Notebook on a nanobody against a DUF2794 domain-containing protein from Maricaulis

The site on this target poses a mixed chemical problem. Strands present an apolar surface of leucine, valine, methionine and phenylalanine, which calls for greasy, well-fitted side chains. Charged residues of both signs sit around it, and a nearby loop carries adjacent glycines that offer backbone but no side chain. A binder has to cover the apolar part without leaving a charge stranded, and still satisfy the polar edge. The target is a DUF2794 domain-containing protein from Maricaulis, possibly one domain of it, and the binder is a nanobody. Every structure and every outcome below was computed; none was measured.

Target sequence: MWTRQELDAILSLYGQFVARGEWKDYAIDGLRDTAVFSIFRRHSEMPMFTVVKTPADAHRQGMYKVVALGGQILKRGHDLKQVLRIFDKKRFNVID
Starting nanobody, the first parent: EVQLVESGGGLVQAGGSLRLSCVASGITFDIYFAAWYRQPPGNERDWVATIFTSLTGYADSVKGRFTVSRDNAKNTLYLQMNSLEPEDTATYYCWDILRDIWGQGTLVTVSS

This is the structural model for those sequences.
Amino acid sequence: MWTRQELDAILSLYGQFVARGEWKDYAIDGLRDTAVFSIFRRHSEMPMFTVVKTPADAHRQGMYKVVALGGQILKRGHDLKQVLRIFDKKRFNVID
Amino acid sequence: EVQLVESGGGLVQAGGSLRLSCVASGITFDIYFAAWYRQPPGNERDWVATIFTSLTGYADSVKGRFTVSRDNAKNTLYLQMNSLEPEDTATYYCWDILRDIWGQGTLVTVSS
Repeated sequence: MWTRQELDAILSLYGQFVARGEWKDYAIDGLRDTAVFSIFRRHSEMPMFTVVKTPADAHRQGMYKVVALGGQILKRGHDLKQVLRIFDKKRFNVID
Repeated sequence: EVQLVESGGGLVQAGGSLRLSCVASGITFDIYFAAWYRQPPGNERDWVATIFTSLTGYADSVKGRFTVSRDNAKNTLYLQMNSLEPEDTATYYCWDILRDIWGQGTLVTVSS
């Protein structure tokens, strides 16, 4: 399951992208051994990104990862906020 | 320990159909986010299809011919392959993306 602090971090980031119209919907799922936050451009399509927490991986390359369509791992690590920085490049400071 | 075992591969004539199965054993969870990949002889693995909950996505080369599905009661992921072409010849792998677990693969040979 996601903690309140983890969800706050993800939703803070999500809100910035929704305000810019880039992300439209999300889903939160708790499985037996994983927690999943899914990000959609449109609610009836495959998620653009999935943020995954797998506690069993904490002793390996880290329990957090961001996964793209088709299973490609874009970033993984031990610290959720560090992993979420993958989206800093996707913010696109078009307003500069 | 969780393992994925593919089956259903074999020799089939062009235009034919096959259904691949991927059975998850030793698991205490449902298959949630998983994919089929294939590796043609002498080439890299290529994405074929992904299932995420009830949503599905396909590579352009298989759209309309292949269908991915899931039966969580049997812990099984399926790939229905119709209108097979010789270029579909490959070893097909299932992948549980959430847990990063690959199956051993099942060979599909499509003859002309």

Residues are numbered sequentially along each chain as shown. The apolar surface includes the target's Leu31, Val36, Phe40, Met48, Val52 and Val67; the charges include its Asp29, Arg32, Asp57, Lys65 and Arg76; the glycines are its Gly70 and Gly71. All swaps were made in the nanobody. The model could not place the starting design on the target with any certainty, so its contacts were unknown.

Round 1 took the starting parent and made Tyr32→Phe/Thr50→Asn, one swap in CDR1 and one in CDR2. The pair was predicted to diminish binding, and the parent stayed. The first swap removed a hydroxyl and the second replaced a small hydroxyl side chain with an amide. With neither design placed reliably, no contact could explain the loss or divide it between them.

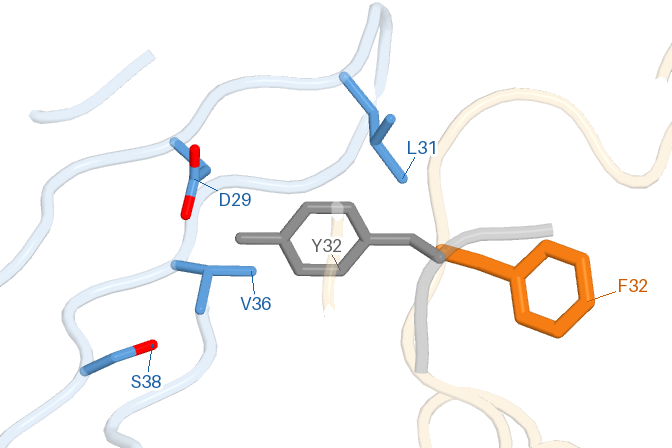
Close-up of Tyr32→Phe, with the old side chain gray, the new one orange and the target's residues blue, among them Asp29, Leu31, Val36 and Ser38. Here and below, any dashes link polar atoms that lie close in one sampled model; the discussion ignores those that don't recur across predictions.

Round 2 combined Phe33→Ser/Leu55→Tyr/Ile97→Ser, touching all three CDRs. The calculation disfavored the trio, so the same parent was kept. Two large apolar side chains had become small polar ones, which may have cost apolar cover, but the model again gave no dependable placement, and the swaps could not be judged apart.

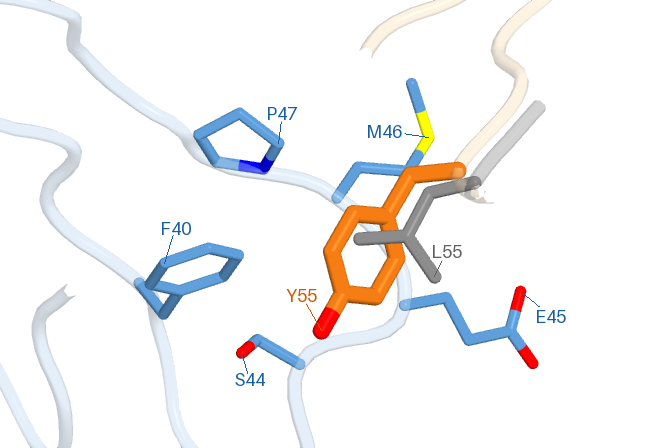
Close-up of Leu55→Tyr with the target's Phe40, Ser44, Glu45, Met46 and Pro47.

Round 3 made Thr28→Gly/Thr50→Ile, in CDR1 and CDR2. Together they were predicted to destabilize the complex, and the parent did not change. Both swaps removed a side-chain hydroxyl, so lost polar contacts were one possible reason. No trustworthy pose existed to test that idea.

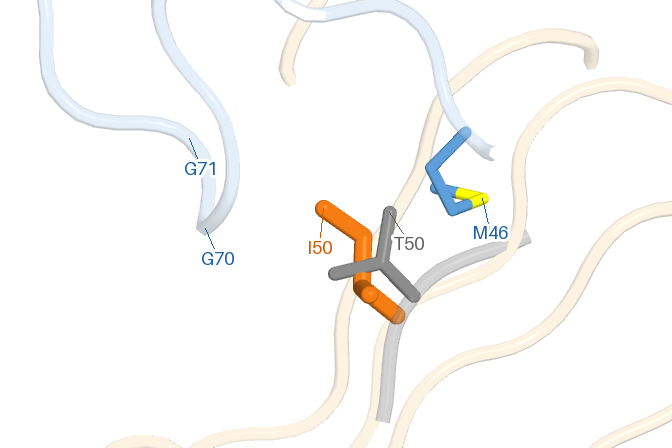
Close-up of Thr50→Ile with the target's Met46, Gly70 and Gly71.

Round 4 made Phe33→Ala/Arg99→Gln, in CDR1 and CDR3. Binding was predicted to be diminished, and the parent stood. One swap cut an aromatic ring down to a methyl group; the other removed a positive charge. Either could have mattered, and the uncertain placement left the question open.

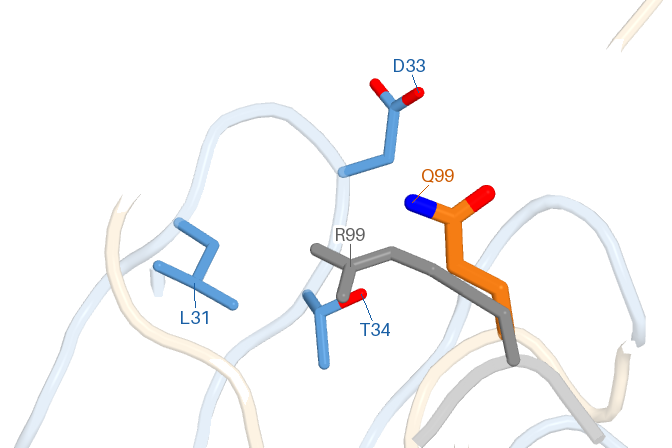
Close-up of Arg99→Gln with the target's Leu31, Asp33 and Thr34.

Round 5 made a single swap in CDR3, Asp100→Glu. It was predicted to boost binding and became the new parent. The model now placed residue 100 clearly: Glu100 formed salt bridges with the target's Lys65 and Arg76 and packed against Ile73, although the target's Asp57, of like charge, was close by. Glutamate keeps aspartate's charge on a longer side chain, and that extra reach probably helped.

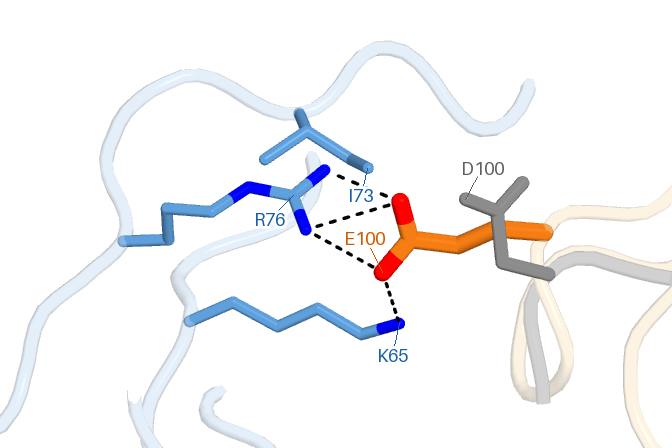
Close-up of Asp100→Glu with the target's Lys65, Ile73 and Arg76.

Round 6 made Leu55→Phe/Glu100→Asp, the second swap undoing the previous one. The calculation strongly disfavored the pair, and the Glu100 parent was retained. In that parent, Leu55 had packed against the target's Phe40 and Met46, and Glu100 had held its salt bridges; the variant had no reliable placement. Round 5 had already shown aspartate to be the poorer acid here, but the share due to Phe55 stayed unknown.

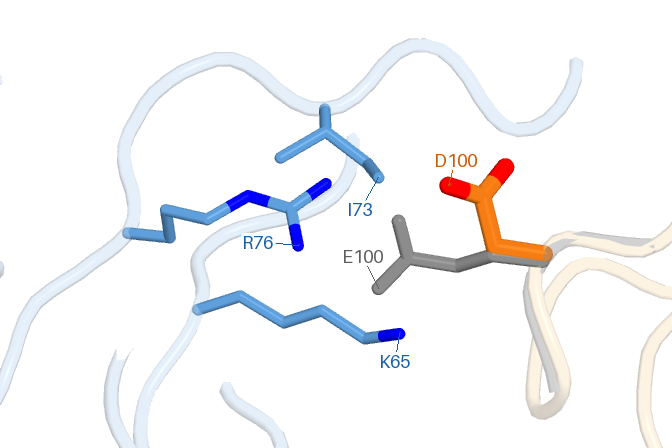
Close-up of Glu100→Asp, the variant laid onto the earlier design's pose, with the target's Lys65, Ile73 and Arg76.

Round 7 made Phe29→Asp/Thr53→Asn, in CDR1 and CDR2. The pair was predicted to stabilize the complex and was carried forward. Phe29 had made no lasting contact, whereas Asp29 lay against the target's Arg32, an oppositely charged partner, with the like-charged Asp33 also near. Residue 53 touched nothing steadily before or after. Elsewhere, the side chain of Thr50 gained a hydrogen bond to the backbone of the target's Leu69. The benefit could not be assigned to one swap.

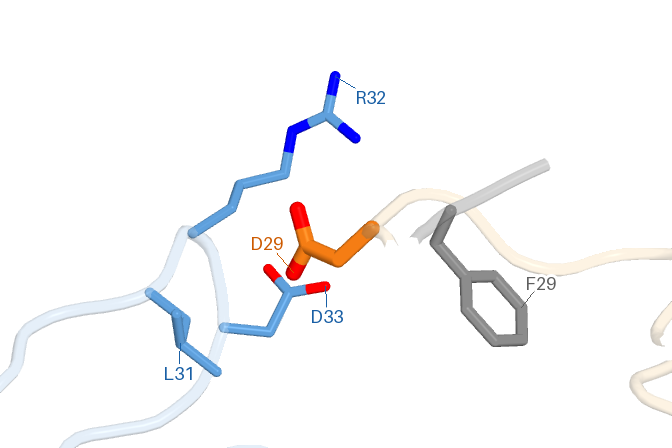
Close-up of Phe29→Asp with the target's Leu31, Arg32 and Asp33.

Round 8 tested Thr28→Arg alone, in CDR1. The prediction was essentially unchanged, and the parent was kept. Thr28 had hydrogen-bonded through its backbone to the target's Arg32 and also to Asp33. Arg28 gave up both bonds and lay against Arg32 instead. Two like charges side by side may have offset whatever the larger side chain gained.

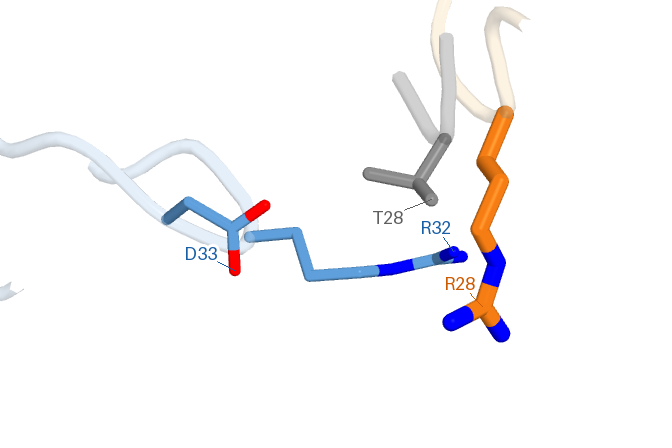
Close-up of Thr28→Arg with the target's Arg32 and Asp33.

Round 9 made Phe52→Leu/Gly57→Arg, both in CDR2. A large loss of predicted binding followed, and the parent remained. Phe52 had covered the target's Val36, Ser38, Met46 and Pro47, while Gly57 had made only slight contact with Met46. The variant could not be placed dependably. Leucine offers less apolar surface than phenylalanine, a plausible part of the loss, but the added arginine was never separated from it.

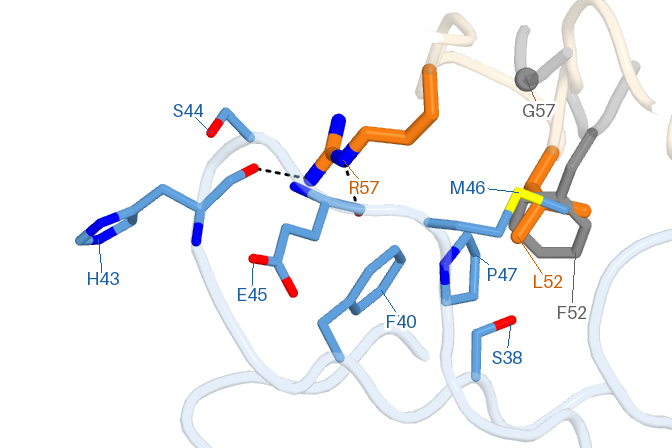
Close-up of Phe52→Leu/Gly57→Arg with the target's Ser38, Phe40, His43, Ser44, Glu45, Met46 and Pro47.

Round 10 made one swap in CDR1, Tyr32→Glu. It was predicted to destabilize the complex severely, and the parent held. Tyr32 had hydrogen-bonded to the target's Asp29 and packed against Asp29 and Leu31. The variant lost its clear placement. Glutamate would bring a negative charge toward Asp29 and remove the aromatic ring from Leu31, which likely explains the damage.

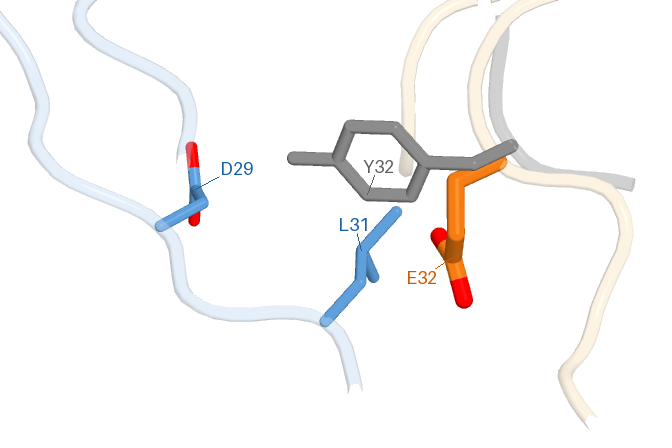
Close-up of Tyr32→Glu with the target's Asp29 and Leu31.

Round 11 made Thr50→Ile/Leu98→Ile, in CDR2 and CDR3. The calculation disfavored the pair, and the parent stayed. Ile50 still packed against the target's Met46, and reached Gly70, but had no hydroxyl to keep the hydrogen bond to Leu69's backbone; that may have been the cost. Trp47 also lost its packing on Leu69. Ile98 kept its contact with the target's Val52 and its backbone hydrogen bond to Lys65, and added Thr34, so nothing local marked it as harmful.

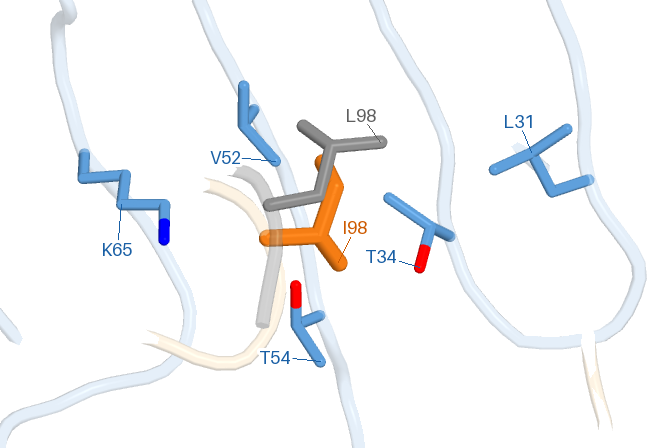
Close-up of Leu98→Ile with the target's Leu31, Thr34, Val52, Thr54 and Lys65.

Round 12 made Asp29→Ile alone, in CDR1. It was predicted to leave binding about where it was, so the parent did not move. Asp29's contact with the target's Arg32 vanished, along with its closeness to Asp33, and Ile29 found no steady partner. Attraction to one charge and repulsion from the other may have nearly cancelled in the parent.

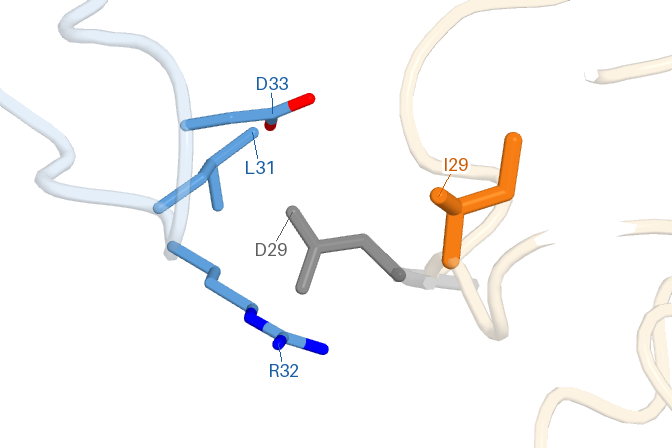
Close-up of Asp29→Ile with the target's Leu31, Arg32 and Asp33.

Round 13 made Tyr32→Phe/Ile97→Ala, in CDR1 and CDR3. The pair was predicted to boost binding by a large margin and became the parent. Phe32 gave up the hydrogen bond to the target's Asp29 but still packed there and on Leu31, and now reached Val36. Ala97 kept its backbone hydrogen bond to Lys65 and its packing on Gly71. Phe33 also gained contact with Gly71. A less polar ring suits the apolar strands, though the gain belonged to the pair.

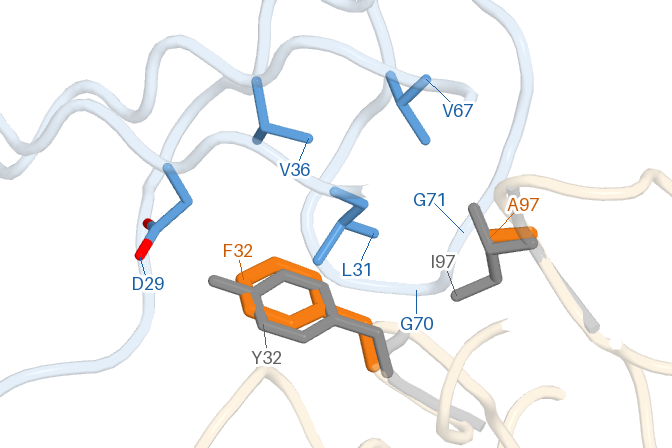
Close-up of Tyr32→Phe/Ile97→Ala with the target's Asp29, Leu31, Val36, Val67, Gly70 and Gly71.

Round 14 made Phe32→Tyr/Leu55→Trp, in CDR1 and CDR2. Predicted binding was diminished, and the Phe32 parent was kept. Tyr32 regained its hydrogen bond to the target's Asp29 but lost Val36. Trp55 spread over Phe40, Glu45, Met46 and Pro47, and its side chain hydrogen-bonded to Glu45's backbone. The contacts at residue 55 had grown, so they did not explain the loss.

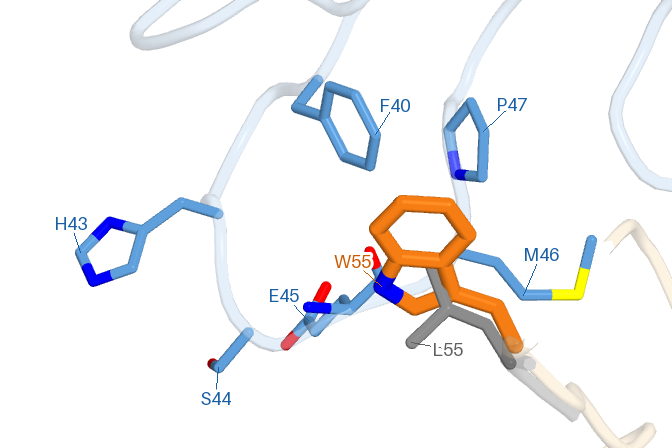
Close-up of Leu55→Trp with the target's Phe40, His43, Ser44, Glu45, Met46 and Pro47.

Round 15 made Asp30→Arg/Gly57→Phe/Leu98→Ile, one swap in each CDR. The calculation favored the trio, which became the parent. Arg30 packed on the target's Leu31, where Asp30 had touched nothing steadily. Phe57 covered Pro47, Met48 and Leu69, and Ile98 added Leu31 and Thr34 while keeping Val52 and the backbone hydrogen bond to Lys65. Some CDR2 contacts with Met46 and Pro47 were lost. Added apolar cover from Phe57 is a likely contributor, but no swap was isolated.

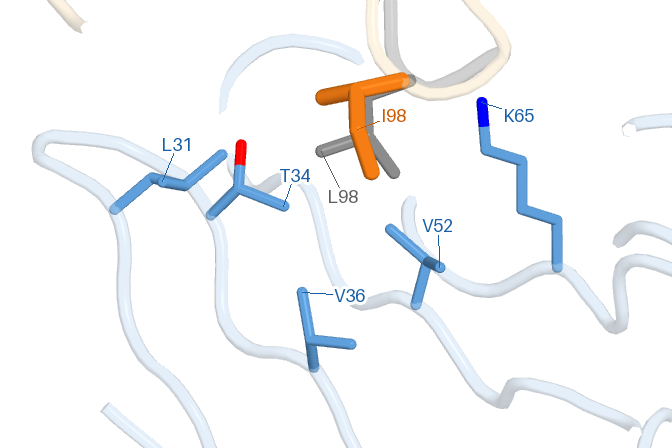
Close-up of Leu98→Ile with the target's Leu31, Thr34, Val36, Val52 and Lys65.

Round 16 made Phe32→Lys/Phe57→Tyr/Glu100→Leu, again across all three CDRs. The trio was predicted to destabilize the complex badly, and the parent was retained. The variant had no dependable placement. Leucine cannot form Glu100's salt bridges with the target's Lys65 and Arg76, and lysine puts a charge where Phe32 had packed on Leu31 and Val36. Both probably hurt, in unknown proportion; the effect of Tyr57 was hidden.

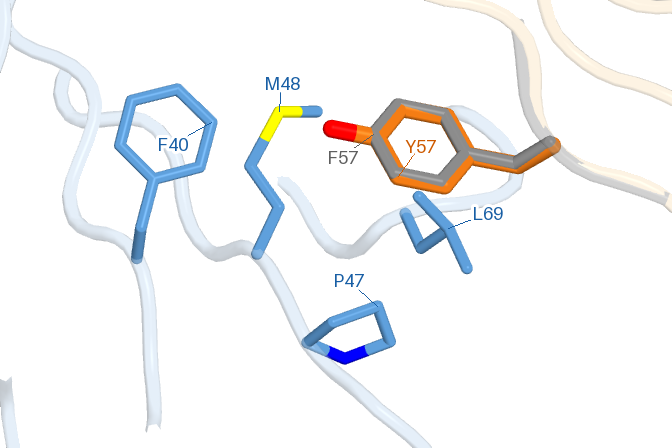
Close-up of Phe57→Tyr, the variant laid onto the earlier design's pose, with the target's Phe40, Pro47, Met48 and Leu69.

Round 17 made Asp29→Ser/Phe57→Trp, in CDR1 and CDR2. A large drop in predicted binding resulted, and the parent stood. Asp29 had packed on the target's Leu31, and its side chain had hydrogen-bonded to Arg32's backbone; Ser29 made only light contact there. Trp57 gained Met46 but lost Met48, and Phe33 lost Thr50. These changes looked too modest to account for so large a drop.

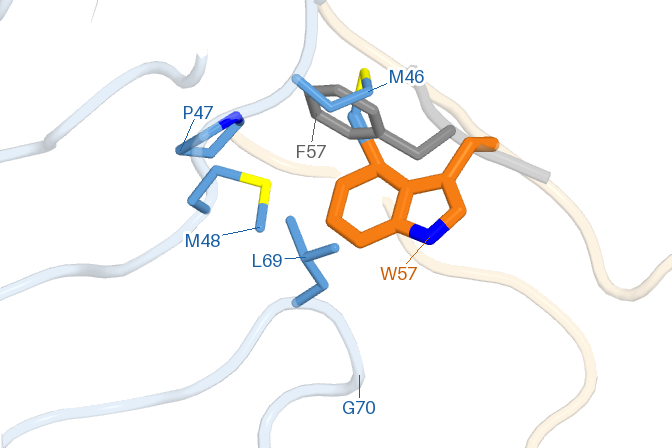
Close-up of Phe57→Trp with the target's Met46, Pro47, Met48, Leu69 and Gly70.

The parent from round 15 was therefore the best design overall, predicted to bind far better than the start, with a confidently modelled interface.

Best design: EVQLVESGGGLVQAGGSLRLSCVASGITDRIFFAAWYRQPPGNERDWVATIFNSLTFYADSVKGRFTVSRDNAKNTLYLQMNSLEPEDTATYYCWDAIREIWGQGTLVTVSS

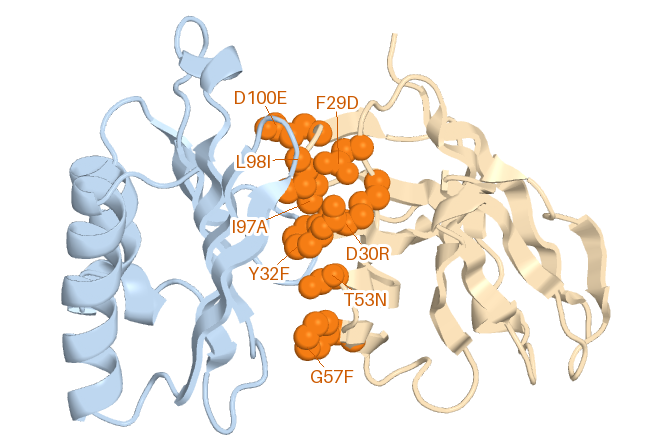
The whole final complex, with the target pale blue, the binder pale orange, and the side chains that differ from the start shown as orange spheres.

For this target, the predictions favor an apolar, largely aromatic center with a correctly placed acid at its edge. The clearest single lesson is at binder position 100: glutamate beat aspartate on its own, and it pairs with the target's Lys65 and Arg76. A neutral leucine there appeared only in a failing trio.

Position 32 wants an uncharged aromatic ring against the target's Leu31 and Val36. Glutamate failed there alone, and lysine failed in company. Phenylalanine looks preferable to tyrosine, but the two were never compared without another swap, and phenylalanine also appeared in a losing pair. Phe33 and Phe52 cover much of the remaining apolar surface, and every smaller replacement tried at either sat in a losing combination. At 57, phenylalanine came in with a winning trio, while arginine, tyrosine and tryptophan all appeared in losing sets.

Position 50 seems to want threonine, whose side chain hydrogen-bonds to Leu69's backbone; asparagine and isoleucine both lost, always alongside other swaps. Leucine at 55 is the cautious choice, since every aromatic replacement belonged to a losing set. Alanine at 97 fits beside the target's Gly71, and isoleucine at 98 packs well, though it appeared in both a winning and a losing combination.

Positions 28 and 29 look more forgiving: arginine at 28 and isoleucine at 29 each changed little alone. Arginine at 30 is promising but untested by itself. Above all, the predictions advise against putting a charge at position 32, shortening or neutralizing the acid at 100, or assuming that a larger ring with more contacts will bind better.